Design review: a minibinder for a bacterial TfoX N-terminal domain-containing protein

The starting design is a helical minibinder of 92 residues, set against a bacterial TfoX N-terminal domain-containing protein.

Target sequence: MTPKYKGPSEALAAYDAALMTVIGEEHKGAANPYSSLNGNMFSFLGKEGELALRLGKAEREDFIAAFDSHLAVSYDTVMKEYVAVPDEMLLNQPDETARWLQASYDYAKTLKPKPTKRAKPTK

Starting binder sequence: GEITLEDVFDFFDEIIEVMEKFLKEVLGIPEEEVEKIVDEFWDKVQKASKKELIEILKEIKKFSKEFSEAVKEEAEDLEKFFEEVIEFFENQ

Co-folded model of the target and the binder:
């Protein structure tokens, strides 16, 4: 009944473990697990368990080159600020995953807090 | 500013819940069958091309009044949500 993430449970567990290390909290969202700081999303888990990390331009380009990766795709849409983390890293390299998630969080710290939320009428 | 990816993810969670409530409470569909219907819808959304997703959202938007009445929310507000999410994907 509640919308749920339907990808591999092992990937979600690895993502939450990295989040606990970096920010001391588990993911947000139900169908689409994600994390944010002050209204700026910095990571999410794709529908097949592929971790996406938001990085600054230079670090994003370095990541893609170093790991033969690519920009993340969600709902058939390229997410221009996010890199896809290799599944091998997410599943089998928890310290490396946490290190790159920390880099993503550090990038998010440099972003201006999101303006006052667009009014969702809450009548 | 503009609608963000976080807003889109939260909207998907909300729309799934709205559909569940409408199917259960207005149409009286048994909970087990509602779960199957919503799962099939969600699978279709996740497998859709961007063009197909936009079409799906436009079709569901047409039921904003029915959904709003079922969940006792403003139809105009729900319709604006659909429009913002559709625009998000159109601008990508």

The binder's first helix lays Leu5, Glu6, Phe9 and Asp10 across target strand residues Tyr34, Ser36, Met41 and Phe44. Binder Phe9, Phe12, Trp42, Val45, Leu53 and Phe89 gather around Tyr75 on a target loop, and other contacts reach both ends of the target chain. All structures and outcomes here are computational predictions, not measurements.

1. L5E/E6D produces far looser predicted binding than the starting design, which remains the current lead. Binder Leu5 lies against target Met41, Phe44 and Met79, whereas Glu5 keeps only Met79. Binder Asp6 trades hydrogen bonds to target Tyr34 and Ser36 for one to the Met41 backbone and a salt bridge with Lys114. A charge in a greasy patch is a plausible cause, though the shorter acid may contribute.

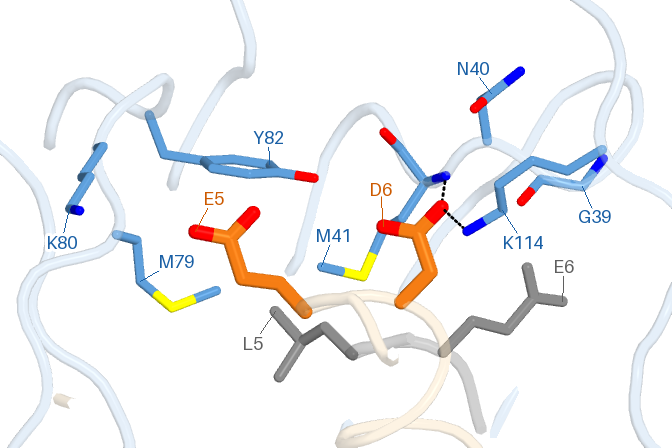
L5E/E6D near target Met41, Met79 and Lys114, with old side chains in gray, new ones in orange and target residues in blue. Throughout, dashed lines are the polar contacts of just the one model drawn; the text goes by what most predictions agree on, which may be fewer bonds.

2. F9Y/I16W is probably a neutral change in the model. Binder Tyr9 keeps the phenylalanine's contacts with target Asn32, Tyr34, Met41, Phe44 and Tyr75, and adds a hydrogen bond to Ser74. Binder Trp16 meets target Pro3 as isoleucine does. Neither the hydroxyl nor the extra bulk brings an evident gain.

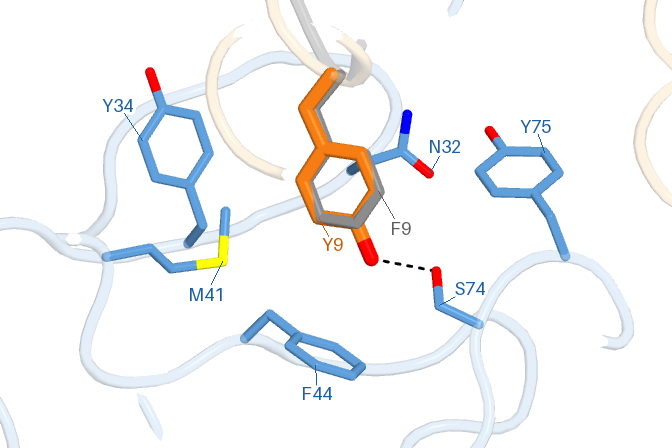
F9Y among target Asn32, Tyr34, Met41, Phe44, Ser74 and Tyr75.

3. D39T/F81L is likely a wash for predicted binding. Binder position 39 gives up its salt bridge to target Lys6, and in the fourth helix Leu81 meets target Arg118 where phenylalanine meets Lys120. Both original contacts appear replaceable.

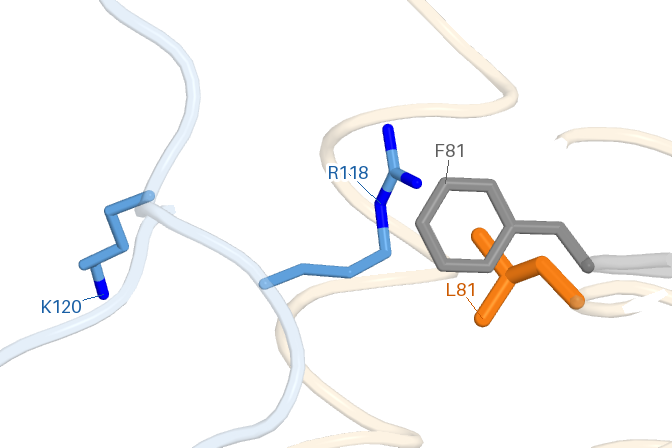
F81L beside target Arg118 and Lys120.

4. E14Q/D39S against the current lead computes as equivalent. Binder Gln14 rests against target Arg118 in place of a salt bridge to Lys120, and Ser39 holds target Lys6 with a hydrogen bond instead of a charge pair. Salt bridges to flexible lysines often add little, which may explain the tolerance.

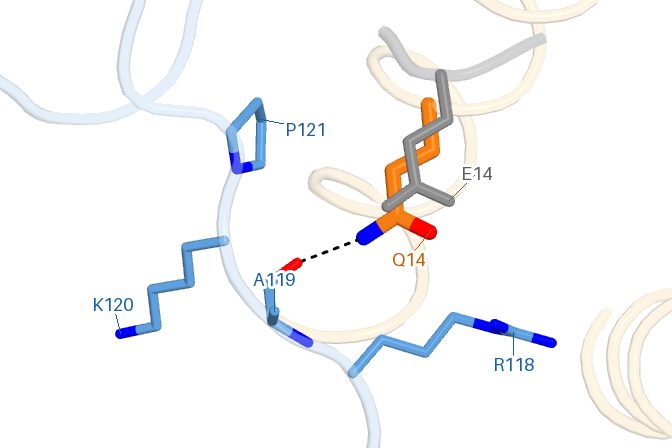
E14Q near target Arg118, Lys120 and Pro121.

5. D10P/D39G gives looser predicted binding than the current lead. Binder Pro10 touches target Tyr34 but cannot keep the aspartate's hydrogen bond, Glu6 also loses Tyr34, and Gly39 forfeits the bridge to target Lys6. Both new residues tend to destabilize helices. Since position 39 has tolerated losing its charge, backbone disruption is the likelier cause.

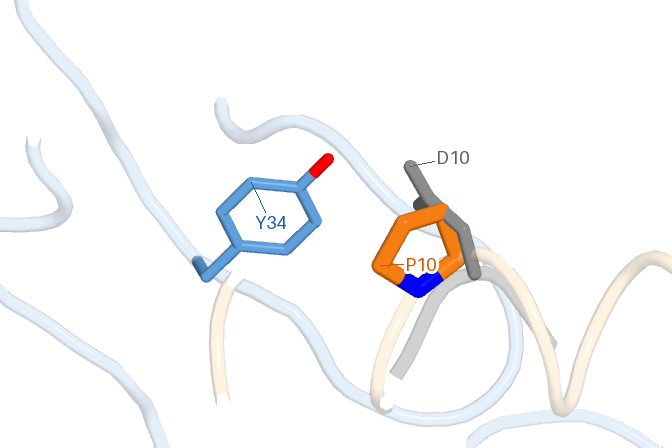
D10P next to target Tyr34.

6. G1K/E20L probably leaves computed binding unchanged. Binder Lys1 only grazes target Lys117, where glycine has no steady contact, and Leu20 brushes target Met1 and Thr2 instead of resting against Met1. Both positions seem peripheral.

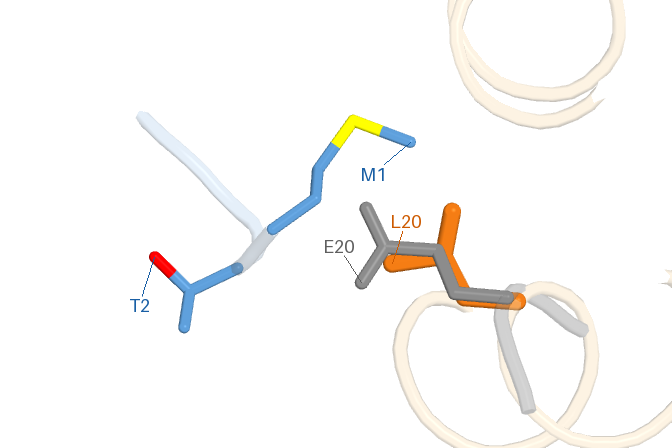
E20L near target Met1 and Thr2.

7. E2Q/F12I is predicted to be a wash. Binder residue 2 shifts a glancing contact from target Arg118 to Lys117. In the first helix, Ile12 still meets target Tyr75, suggesting that a branched hydrophobe can stand in for the ring.

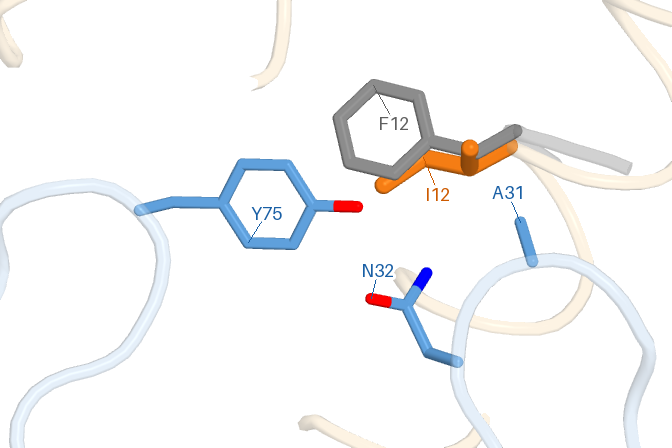
F12I with target Ala31, Asn32 and Tyr75.

8. T4W/E6H is far weaker than the current lead in prediction. Binder Trp4 extends the threonine's contact with target Lys114 to Pro115 and Lys117. Binder His6 swaps hydrogen bonds to target Tyr34 and Ser36 for one to Thr116, and Leu5 loses target Phe44. The added tail contacts may come at the expense of the helix's seating on the strands, but neither substitution is isolated.

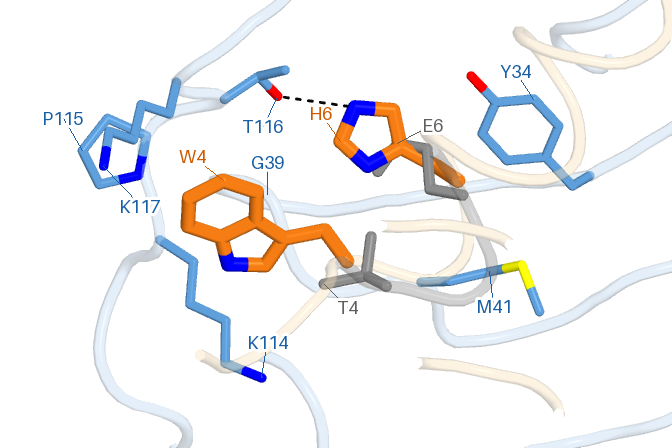
T4W/E6H near target Tyr34, Lys114, Pro115, Thr116 and Lys117.

9. I16L/W42F produces tighter predicted binding and becomes the current lead. Binder Leu16 keeps target Pro3, while Phe42 in the second helix keeps target Lys6 and Ala31 but loses Tyr75 in this model. Binder Val38 now reaches Pro3 too. A smaller ring and a helix-friendly leucine may let the helices settle closer, although the contacts cannot divide the credit.

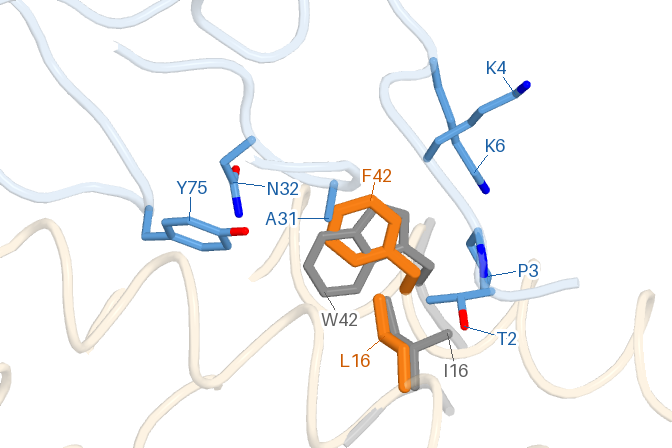
I16L/W42F with target Pro3, Lys6, Ala31 and Tyr75.

10. G1W/F9D probably makes a far worse binder, and the prediction finds no reliable placement on the target. New contacts therefore cannot be read. In the lead, binder Gly1 hydrogen-bonds through its backbone to target Lys117, and Phe9 sits among target Tyr34, Met41, Phe44 and Tyr75. Replacing that ring with a charge is the natural suspect.

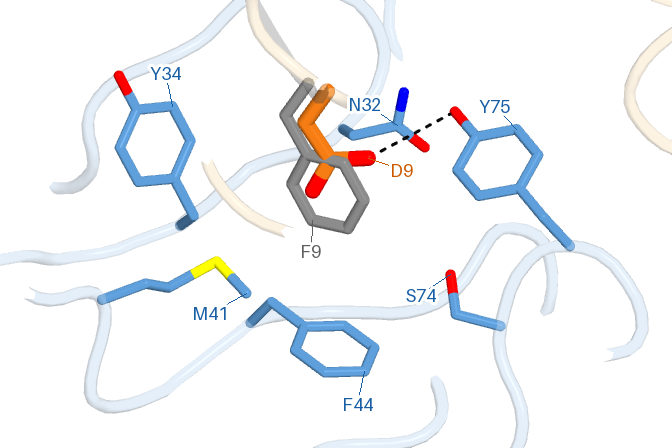
F9D at the site of target Tyr34, Met41, Phe44 and Tyr75.

11. L5M/D10E is likely an improvement in computed binding, and is carried forward as the current lead alongside I16L/W42F. Binder Met5 keeps target Met41 and Met79, leaves Tyr82 and gains Ser74 and Thr77. Binder Glu10 retains the hydrogen bond to target Tyr34 and now lies against its ring. Both longer side chains keep the original chemistry, and either may supply the better fit.

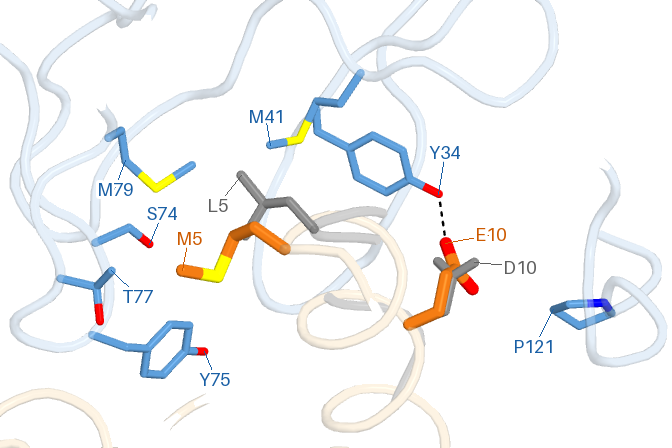
L5M/D10E with target Tyr34, Met41, Ser74, Thr77 and Met79.

12. E6R/E76V against the current lead is predicted to be equivalent. Binder Arg6 loses hydrogen bonds to target Ser36 and the Met41 backbone but stays against Tyr34 and Met41. Binder position 76 has no steady contact either way. Tolerance of a reversed charge suggests that position 6 needs no acid.

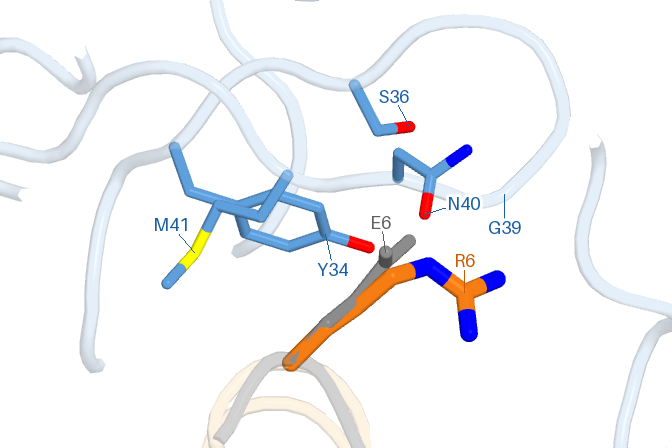
E6R near target Tyr34, Ser36 and Met41.

13. E20Y/S49K yields equivalent modelled binding. Binder Tyr20 reproduces the glutamate's contact and backbone hydrogen bond with target Met1. Binder Lys49, like the loop serine it replaces, only skims target Asp76, so no salt bridge forms.

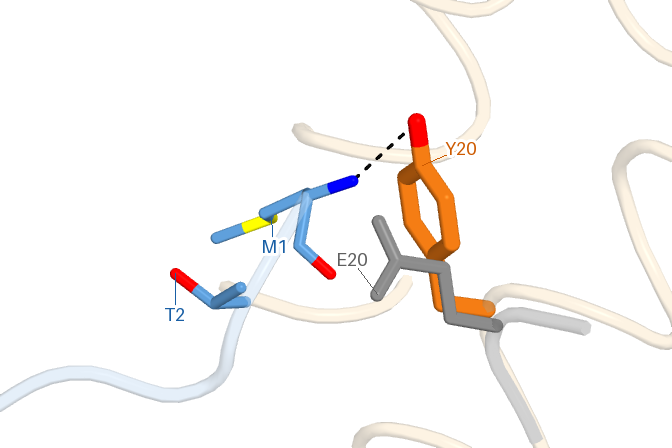
E20Y beside target Met1 and Thr2.

14. E6F/E14N is probably neutral in the prediction. Binder Phe6 covers target Tyr34, Ser36, Gly39 and Met41 without the glutamate's hydrogen bonds, and Glu10 loses Tyr34. Binder Asn14 exchanges a salt bridge to target Arg118 for contact with Pro121. Nonpolar coverage may offset the lost polar bonds.

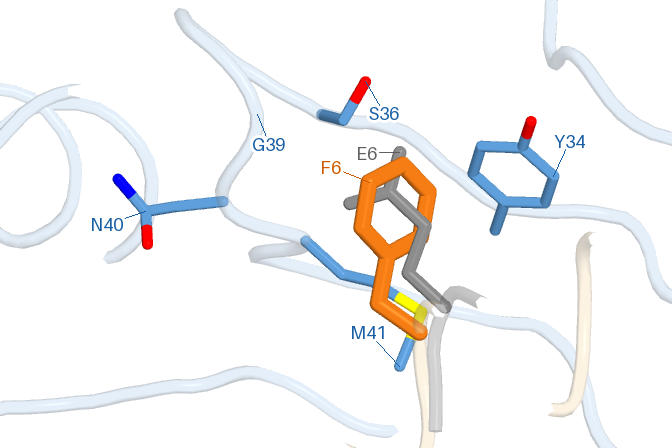
E6F against target Tyr34, Ser36, Gly39 and Met41.

15. E20L/F42M is likely a wash for computed affinity. Binder Leu20 touches target Met1 without the hydrogen bond, and Met42 only brushes target Ala31 and Tyr75, both of which Phe42 contacts in the current lead. Binder Asp77 also loses its backbone hydrogen bond to target Arg118. An aromatic at 42 appears optional.

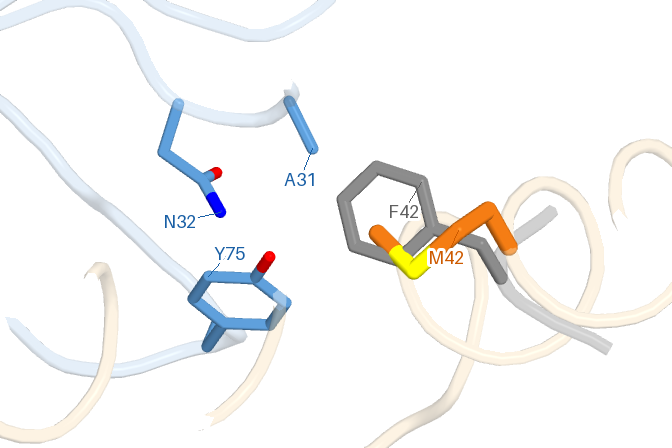
F42M near target Ala31, Asn32 and Tyr75.

16. E20L/Q46A is predicted to be weaker than the current lead. Binder Leu20 again loses the hydrogen bond to target Met1. Binder Ala46 makes a backbone hydrogen bond to target Lys47, where glutamine rests against that residue. E20L appears in two neutral candidates, so suspicion falls on Q46A, though the contacts offer no firm explanation.

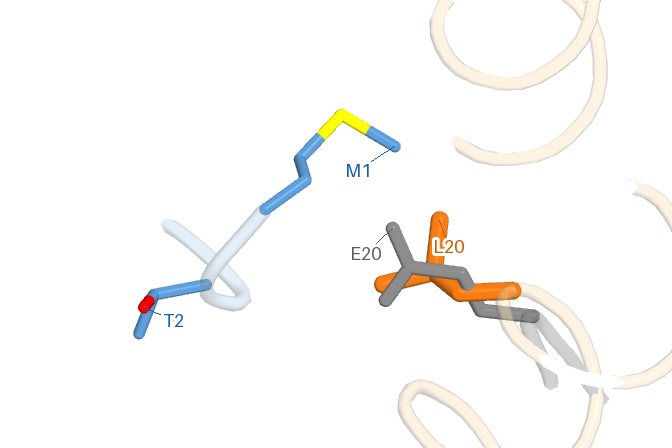
E20L by target Met1 and Thr2.

17. F9D/Q92G produces far looser predicted binding. Binder Asp9 hydrogen-bonds to target Asn32 and touches Tyr34, but abandons Met41, Phe44 and Tyr75. Binder Gly92 loses the glutamine's contact with target Thr77. Both candidates carrying F9D fare very poorly, while the one with F9Y holds level, which argues for a ring in this largely nonpolar pocket.

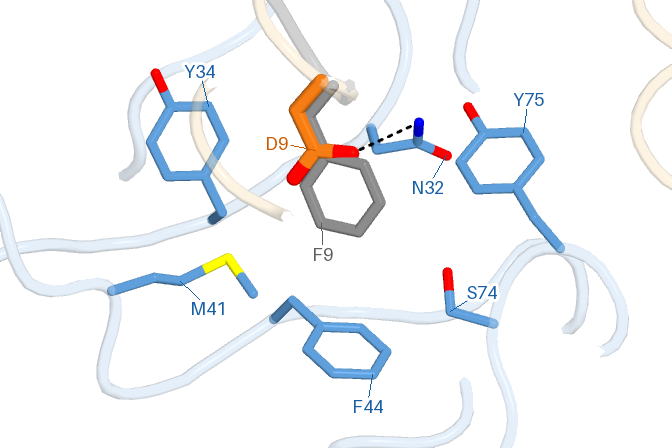
F9D among target Asn32, Tyr34, Met41, Phe44 and Tyr75.

18. L16M/S49V is probably a neutral change by computation. Binder Met16 keeps the leucine's contact with target Pro3, and Val49 stays at the fringe of target Asp76, as serine does. Pro3 seems to accept varied hydrophobic partners.

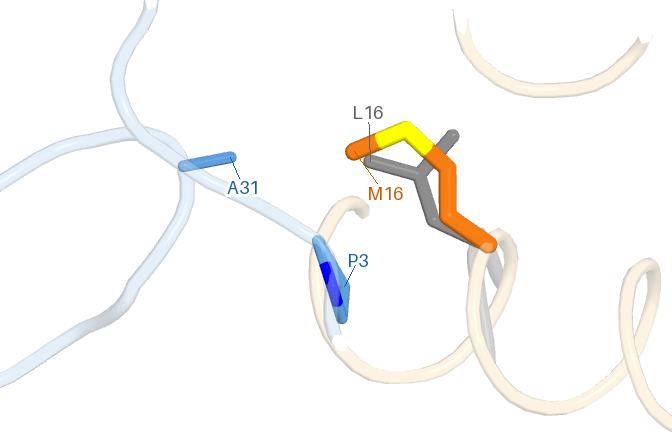
L16M near target Pro3 and Ala31.

19. G1A/F12Y is likely a setback for predicted binding. Binder Ala1 keeps the backbone hydrogen bond to target Lys117, and Tyr12 still meets target Tyr75. Binder Asp77 loses its bond to target Arg118, but that also happens in neutral candidate 15. The contacts leave the result unexplained, though a hydroxyl in nonpolar surroundings is one possibility.

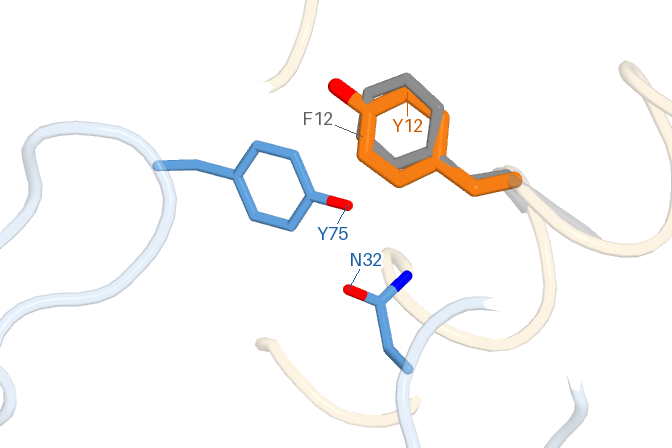
F12Y beside target Asn32 and Tyr75.

The best design is candidate 11, which carries L5M/D10E/I16L/W42F. It is predicted to bind far better than the starting design, with a confidently modelled interface.

Final binder sequence: GEITMEDVFEFFDEILEVMEKFLKEVLGIPEEEVEKIVDEFFDKVQKASKKELIEILKEIKKFSKEFSEAVKEEAEDLEKFFEEVIEFFENQ

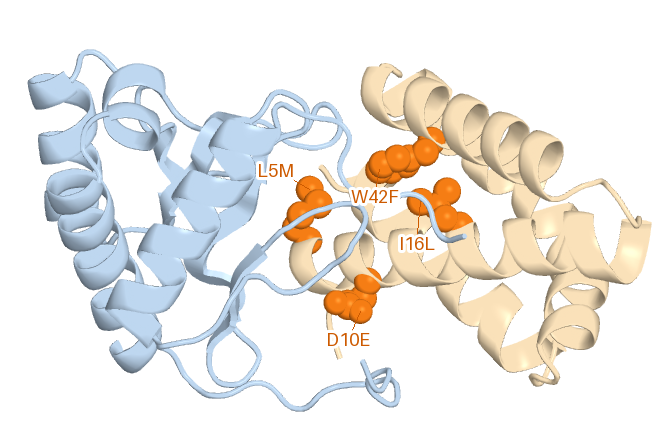
The whole final complex, with the target in pale blue, the binder in pale orange and the L5M/D10E/I16L/W42F side chains as orange spheres.

For this target, the predictions favor a first helix seated on the strands, with an aromatic ring at binder position 9 among target Tyr34, Met41, Phe44 and Tyr75. They favor methionine at 5, against target Met41 and Met79, together with glutamate at 10, beside Tyr34. Position 6 accepts glutamate, arginine or phenylalanine, all lying against target Tyr34 and Met41.

Around target Tyr75, the best design keeps hydrophobic side chains at binder positions 12, 42, 45, 53 and 89, though the last three are untested. Leucine at 16, facing target Pro3, is favored in combination with phenylalanine at 42, and methionine is tolerated at either. Binder positions 14, 20 and 49 are permissive, and the tested salt bridges to the target's termini appear dispensable.

The predictions weigh most heavily against acids at binder positions 5 and 9, and also against proline or glycine within the helices. E6D, T4W/E6H, Q46A and F12Y deserve caution too. Every candidate changes two residues, so these preferences remain inferences from paired substitutions.